Fitting a nanobody to the helical face of a DUF6878 protein

How does a binder grip a surface where small alanines and oily leucines lie beside polar and acidic side chains? It has to cover the nonpolar patches while giving the polar groups partners to replace the water they lose. That is the problem posed by this helical site on a DUF6878 domain-containing protein from Rhodobacterales.

The target: MTNPQIDYAALAAEWRAERETSLKASREALVAQLRTLGISEVTAEYEGYGDSGNVEDVTVQPVEVKLPEALATEVGDFAWSLAYHHHPGFENNEGGYGTLTWDIAADSITLDHADRFVDCSHSYDEGL

The starting nanobody: EVQLVESGGGLVQAGGSLRLSCVASGITSSSRMMAWYRQPPGNERDWVATISDDYTTDADSVKGRFTVSRDNAKNTLYLQMNSLEPEDTATYYCWDLTNKIWGQGTLVTVSS

Structure prediction before any mutation:
Amino acid sequence: MTNPQIDYAALAAEWRAERETSLKASREALVAQLRTLGISEVTAEYEGYGDSGNVEDVTVQPVEVKLPEALATEVGDFAWSLAYHHHPGFENNEGGYGTLTWDIAADSITLDHADRFVDCSHSYDEGL
Amino acid sequence: EVQLVESGGGLVQAGGSLRLSCVASGITSSSRMMAWYRQPPGNERDWVATISDDYTTDADSVKGRFTVSRDNAKNTLYLQMNSLEPEDTATYYCWDLTNKIWGQGTLVTVSS
Repeated sequence: MTNPQIDYAALAAEWRAERETSLKASREALVAQLRTLGISEVTAEYEGYGDSGNVEDVTVQPVEVKLPEALATEVGDFAWSLAYHHHPGFENNEGGYGTLTWDIAADSITLDHADRFVDCSHSYDEGL
Repeated sequence: EVQLVESGGGLVQAGGSLRLSCVASGITSSSRMMAWYRQPPGNERDWVATISDDYTTDADSVKGRFTVSRDNAKNTLYLQMNSLEPEDTATYYCWDLTNKIWGQGTLVTVSS
């Protein structure tokens, strides 16, 4: 019997809303700084496996623009958080990977996400 | 754990100025980016300004009137608000992007 003072459905909704609020806030602040630098597109590649993960290769268009270290780190953290939000637990077991592409002018994001799985190859031999 | 506390809000006449402070307890120099947001009565929380080590960026609605700054020695984020308008009436929140922590907010009321 759950504690009647705790509404777990309401807590879950609150946590989901807080996470969405934080993602929205991070996105707004990040896109503003990226636009100031004249960046038109961001690409972040992410991979998770073994209950762990990393964002590699945050790159931008135009390619000659150098991201300040703080901004590159925060963009990577945002990319991971967004991928996890849409694919919770993707880093577990065989894991998953993907590419976040962010059109900075339009503030439009796409995730090209893949989950890995184990498949079996079957063969049958007779007349041996 | 890190907490953020805003202060400096109050009632001010249009055309006036206020300086908001956001003091971080337990925060280190490792906070890479911070921002100000505001929530007008009955509306969603809107982005106002962002600061990182090298850059500040302002929303168009406050450009030229508001200045974000921080003092890392005091673990304090500031928002200098000049030429205030009634439309600036809102609860103002600080946001630590690095640690993903909101402050509790400080109310600014701008009267005409």

All structures and outcomes here are model-based predictions, untested by experiment. Residues are numbered sequentially along each chain, not by an antibody scheme. Every replacement is in the nanobody, and each candidate is compared with the parent, the best design so far.

At the start, the nanobody's CDR1 loop meets the target around Leu30 and Glu74, CDR2 around Gln33, and CDR3 around Ser22, Ser26 and Glu74. Framework aromatics lie against the target's Ala25 and Ala32.

What does I51L+S52H do in CDR2? Prediction: it is strongly disfavored, and no reliable complex emerges. In the parent, Ile51 only grazes the target's Gln33, while Ser52 hydrogen-bonds to it. A histidine ring may be too bulky to stand in for that hydroxyl, though the leucine could share the blame.

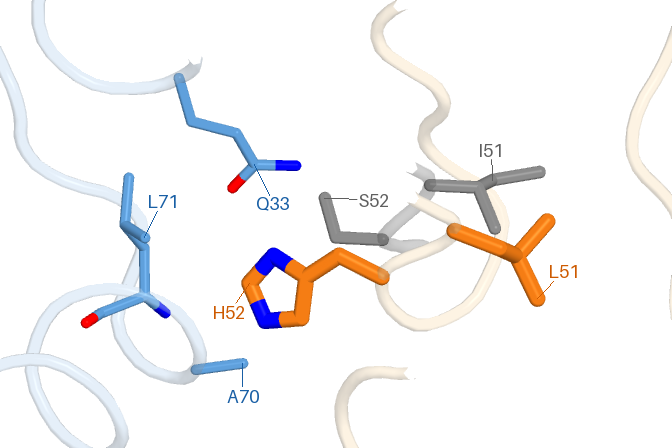
I51L+S52H near the target's Gln33, Ala70 and Leu71, with old side chains in gray, new ones in orange and target residues in blue. The close-ups each come from a single predicted structure, whose polar contacts are dashed; some don't hold up in repeat predictions, and the text doesn't count them.

How does R32G+L97R, which removes one arginine and adds another, fare? Prediction: the modelled interaction gets much weaker, with no dependable pose. The parent's Arg32 forms salt bridges with the target's Glu74 and Asp77, and its Leu97 rests on the target's Ser26 and Leu30. Glycine cannot supply those bridges, and the new arginine puts a charge near a leucine, so either could be costly.

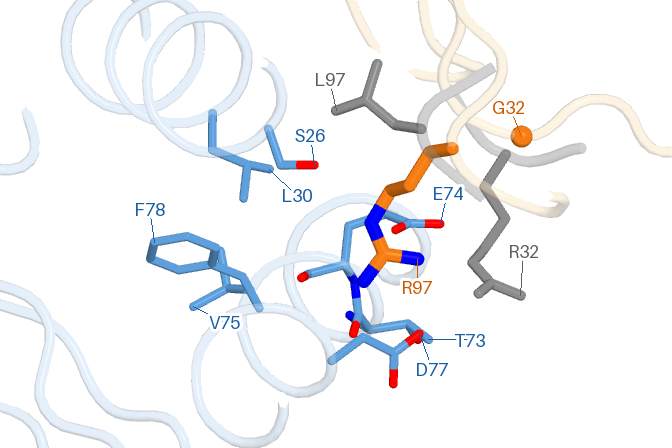
R32G+L97R laid onto the parent's pose, near the target's Ser26, Leu30, Glu74 and Asp77.

What about T98R+K100I in CDR3? Prediction: the pair is strongly deleterious, and the model cannot place the nanobody with confidence. The parent's Thr98 hydrogen-bonds to the target's Glu74, while Lys100 has no lasting contact. Arginine looks a reasonable partner for an acid, so these contacts do not explain the result.

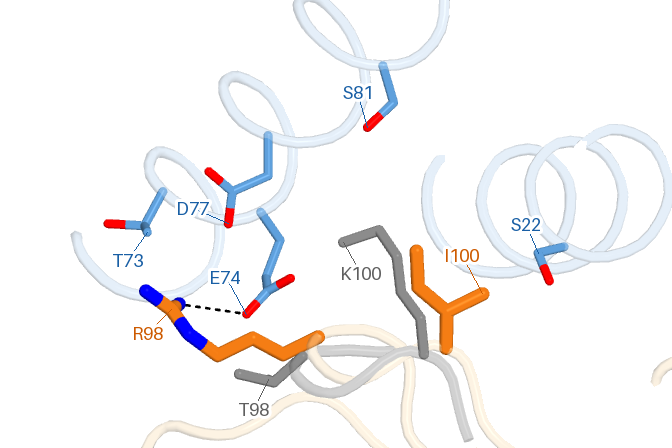
T98R+K100I near the target's Ser22, Glu74, Asp77 and Ser81.

And T98R+K100R? Prediction: this candidate is beneficial and becomes the parent. Arg98 trades threonine's hydrogen bond for salt bridges to the target's Glu74 and Asp77. The nanobody's Arg32 lets go of those acids and pairs with the target's Glu69. Arg100 now lies against the target's Ser22 and hydrogen-bonds to its Ser81.

This candidate differs from the previous one only at position 100, so arginine is clearly preferred to isoleucine there, probably because it can reach and bond to a polar surface.

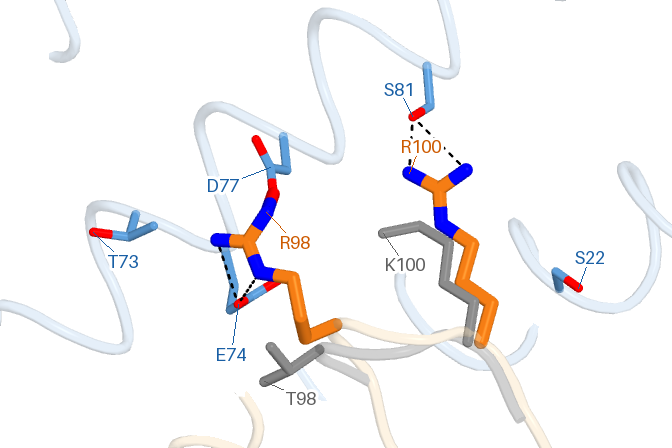
T98R+K100R near the target's Ser22, Glu74, Asp77 and Ser81.

What happens with T50R+S52T? Prediction: the calculation strongly disfavors it and finds no convincing pose. The parent's Thr50 sits against the target's Ala29 and Gln33, and Ser52 bonds to that same glutamine. Both replacements add bulk, so crowding is a plausible cause, although their effects cannot be separated.

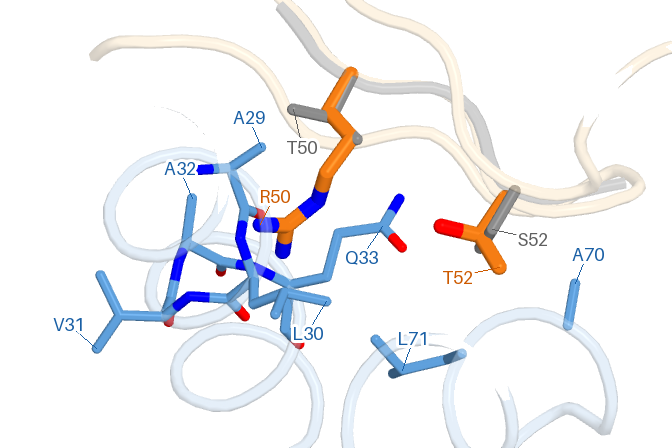
T50R+S52T laid onto the parent's pose, near the target's Ala29, Ala32 and Gln33.

How does Y55L, from aromatic to aliphatic, affect CDR2? Prediction: the modelled interaction gets stronger, and Leu55 is carried forward. Like tyrosine, leucine touches the target's Gln33 and Leu37 and makes a backbone hydrogen bond to Gln33. It gives up contact with the target's Thr36, which gains a hydrogen bond from the nanobody's Thr57. Leucine seems to provide enough nonpolar surface while leaving its neighbor room.

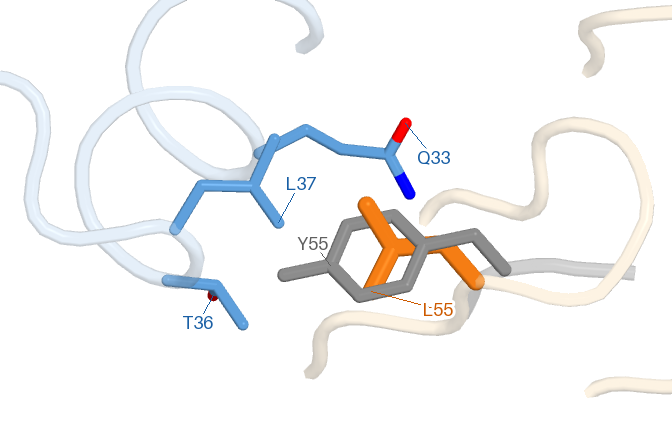
Y55L beside the target's Gln33, Thr36 and Leu37.

What does R98P do to the new parent? Prediction: it is neutral, so Arg98 stays. Proline merely leans on the target's Glu74, losing the salt bridges to Glu74 and Asp77, and the nanobody's Arg32 also loses its bridge to the target's Glu69. These ion pairs may be worth less than they look, as is common when water competes for the charges.

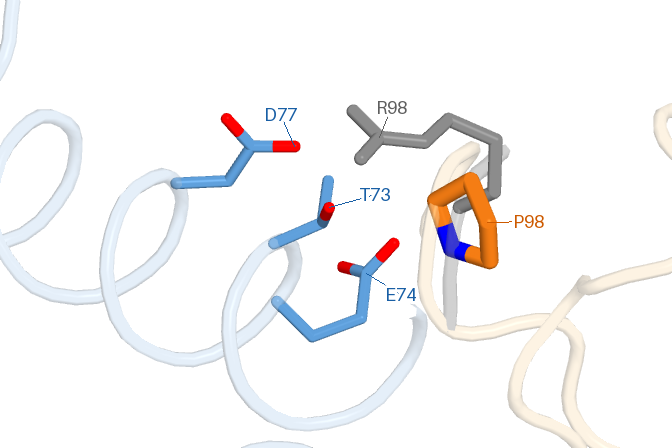
R98P beside the target's Thr73, Glu74 and Asp77.

How does S52Q fare alone? Prediction: it is strongly deleterious, leaving no trustworthy pose. Glutamine can form hydrogen bonds, but it is much longer than the serine that bonds to the target's Gln33. Together with the histidine and threonine candidates, this suggests that position 52 has room only for a very small side chain.

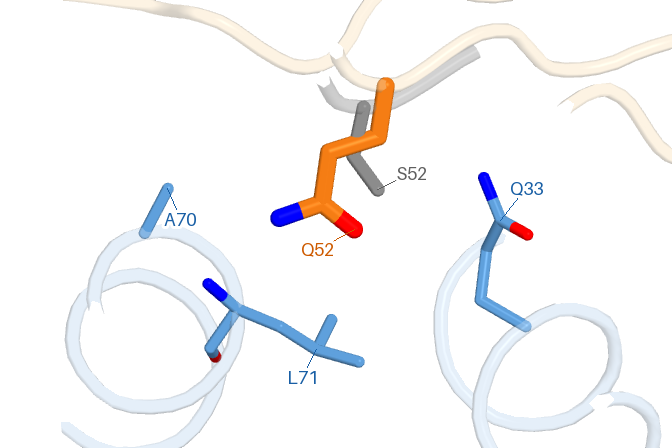
S52Q near the target's Gln33, Ala70 and Leu71.

What follows from T57S+L97N? Prediction: the pair is favored by the calculation and becomes the parent. Ser57 keeps threonine's contact with the target's Ala32 and its hydrogen bond to Thr36, and adds bonds to Gln33 and the Ala32 backbone. Leu97 had been resting on the target's Ala29, Leu30 and Glu74, whereas Asn97 hydrogen-bonds to the target's Ser26 and Glu74.

Elsewhere, the nanobody's Trp95 and Arg100 gain contact with the target's Ser26, and its Met33 shifts from the target's Gln33 and Leu71 toward Ala29. Both new side chains appear to satisfy polar groups at close range, but neither can take the credit alone.

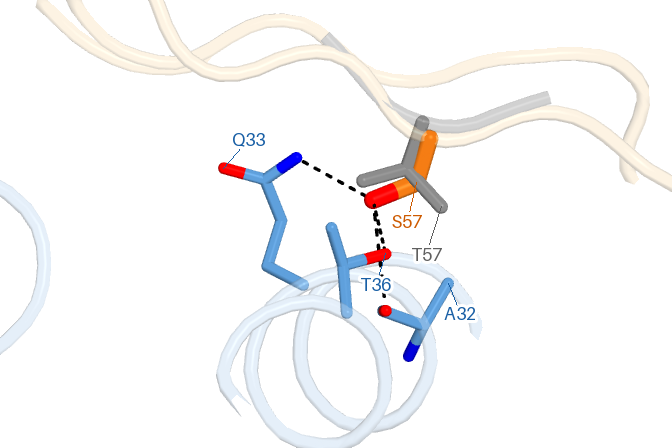
T57S beside the target's Ala32, Gln33 and Thr36.

What does S31N+M33L change in CDR1? Prediction: the modelled interaction is about as strong as before, and the parent stands. Ser31 had no regular partner, and Asn31 only brushes the target's Ala70. Leu33 covers the same target residues as methionine: Ala29, Leu30 and Glu74. A new hydrogen bond from the nanobody's Asp53 to the target's Ala70 backbone brings no evident gain.

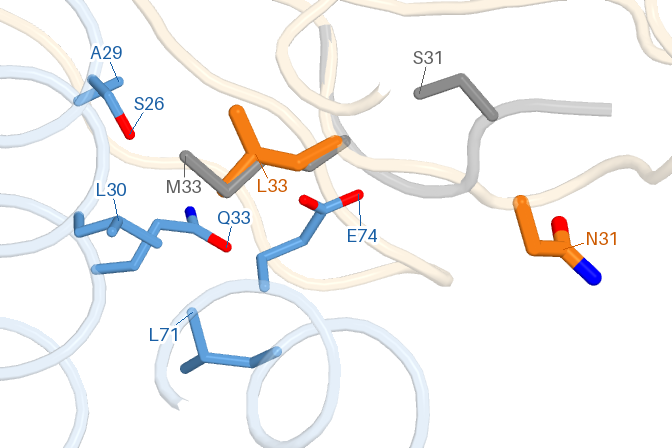
S31N+M33L near the target's Ala29, Leu30 and Glu74.

And M33L+D54Q? Prediction: this pair is neutral and is not kept. Leu33 again takes over methionine's contacts, adding a backbone hydrogen bond with the target's Glu74. Neither aspartate nor glutamine at position 54 engages the target consistently, which may be why removing the charge matters little.

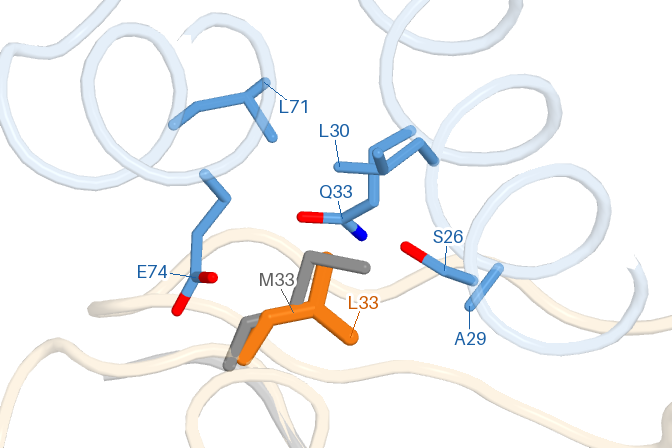
M33L beside the target's Ala29, Leu30 and Glu74.

What if the pair is S29D+D54Q? Prediction: the calculation has no real preference, so the parent remains. Both nanobody positions stay clear of the target before and after. Small adjustments elsewhere, including a salt bridge from Arg98 to the target's Glu74, make no appreciable difference.

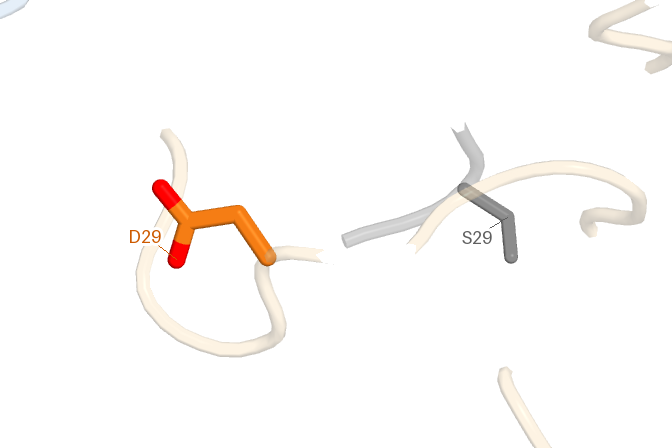
S29D with the parent laid onto the candidate's pose and no target residue near enough to draw.

What does M33L do by itself? Prediction: it is neutral, and Met33 stays. Leucine retains contact with the target's Leu30 and Glu74 and makes the backbone hydrogen bond with Glu74, while the nanobody's Thr50 takes over contact with the target's Ala29. Either medium-sized hydrophobic side chain seems able to fill this space.

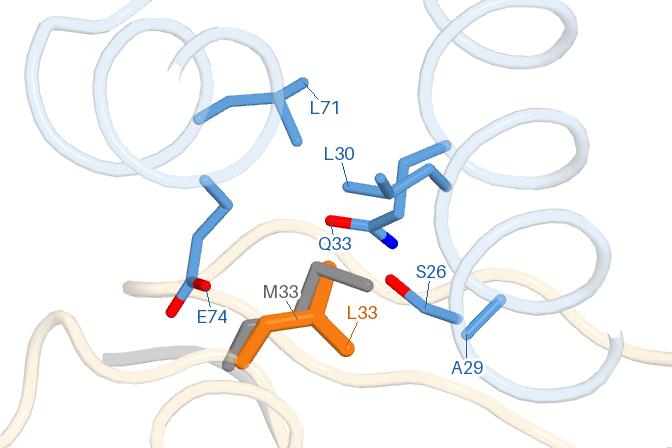
M33L alone, beside the target's Ala29, Leu30 and Glu74.

How about M33K+W95Y? Prediction: the modelled interaction weakens sharply, and no credible pose is found. Lysine brings a charge to where Met33 meets the target's Ala29 and Leu30, albeit with Glu74 nearby. Tyrosine offers a smaller ring where Trp95 covers the target's Ser22, Ala25 and Ser26. A buried charge, reduced coverage or both could be responsible.

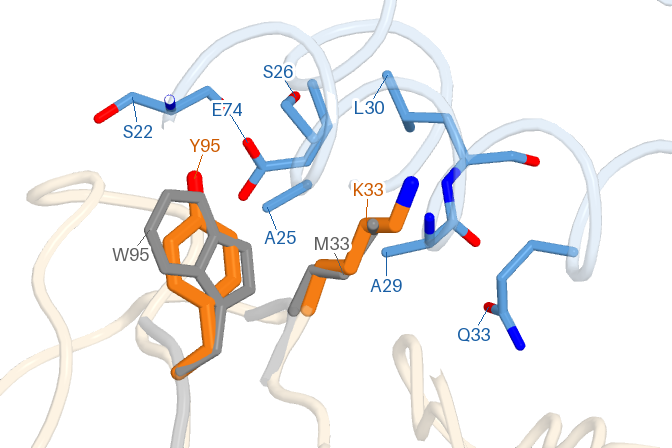
M33K+W95Y laid onto the parent's pose, near the target's Ser22, Ala25, Ser26, Leu30 and Glu74.

What is the effect of T56N+W95N? Prediction: it is strongly disfavored. A complex is still modelled, and position 56 skims the target's Gln33 and Thr36 with either side chain. Asn95, however, loses all of tryptophan's contacts, and the nanobody's Arg100 slips off the target's Ser26. The missing ring is the likelier cause, since small helical residues leave a shallow surface suited to a broad aromatic, though W95N is not tried alone.

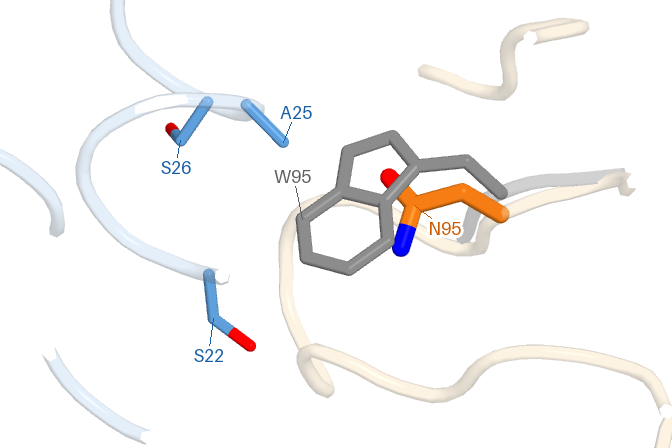
W95N near the target's Ser22, Ala25 and Ser26.

What does S29D do without a second replacement? Prediction: it is neutral and is not adopted. Neither serine nor aspartate here holds on to the target. The nanobody's Arg98 again bridges to the target's Glu74, and its Ser52 gains a backbone hydrogen bond with the target's Gln33, without evident benefit.

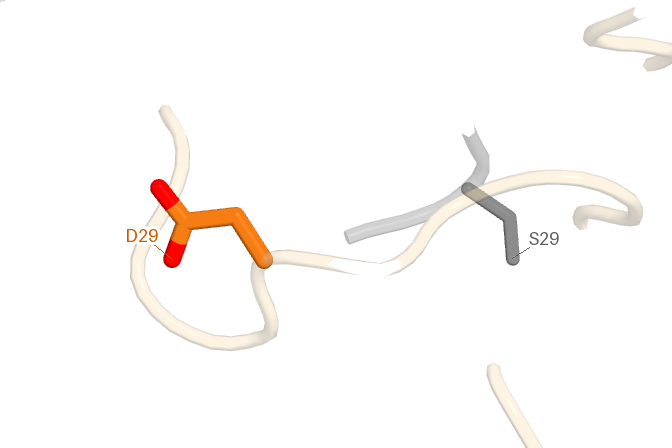
S29D alone, with the parent laid onto the candidate's pose and no target residue within drawing range.

How does A35V+L55S fare? Prediction: it is strongly deleterious, with no settled pose. The parent's Ala35 just reaches the target's Ala29, and valine could crowd that spot. Serine at position 55 removes the nonpolar bulk that both tyrosine and leucine laid against the target's Leu37. Either change might account for the loss.

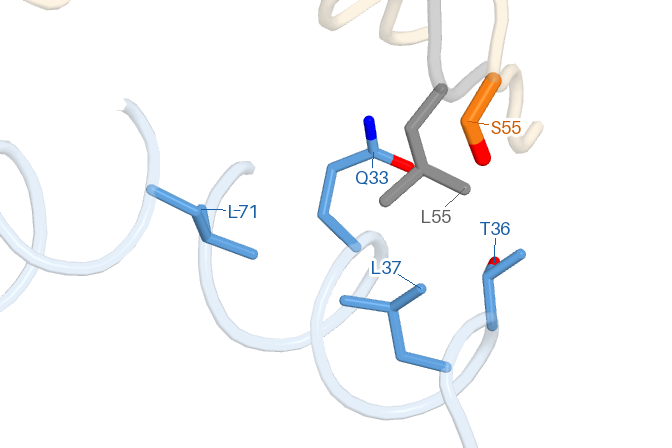
L55S near the target's Gln33, Thr36 and Leu37.

The best design overall carries Y55L+T57S+L97N+T98R+K100R. It is strongly favored over the starting nanobody by the calculation, and its interface is modelled with confidence.

Its sequence: EVQLVESGGGLVQAGGSLRLSCVASGITSSSRMMAWYRQPPGNERDWVATISDDLTSDADSVKGRFTVSRDNAKNTLYLQMNSLEPEDTATYYCWDNRNRIWGQGTLVTVSS

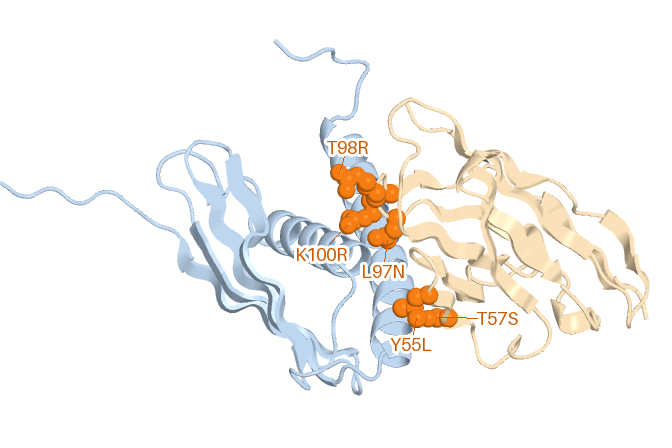
The whole final complex, with the target in pale blue, the nanobody in pale orange and side chains that differ from the start as orange spheres.

So what does this target want from a binder? The predictions favor nonpolar cover for its small and oily residues. That means tryptophan at nanobody position 95 over the target's Ser22, Ala25 and Ser26, methionine or leucine at 33 against its Leu30, and leucine at 55 against its Leu37. The framework's Tyr37, Trp47 and Trp102 add contacts with the target's Ala25 and Ala32, though they are never varied.

For the polar groups, the predictions favor compact hydrogen-bonding partners: Ser52 for the target's Gln33 and, as a pair, Ser57 for its Gln33 and Thr36 with Asn97 for its Ser26 and Glu74. Arginine suits position 100, reaching the target's Ser81. Arg98 pairs with the target's Asp77, but proline does about as well, and the replacements tried at nanobody positions 29, 31 and 54 make little difference.

The clearest things to avoid are a longer side chain at 52 and isoleucine at 100 alongside Arg98. On the less certain evidence of paired replacements, the predictions also discourage shrinking Trp95, adding bulk at 35 or 50, putting a positive charge at 33 or 97, removing Arg32's side chain, and making 55 small and polar.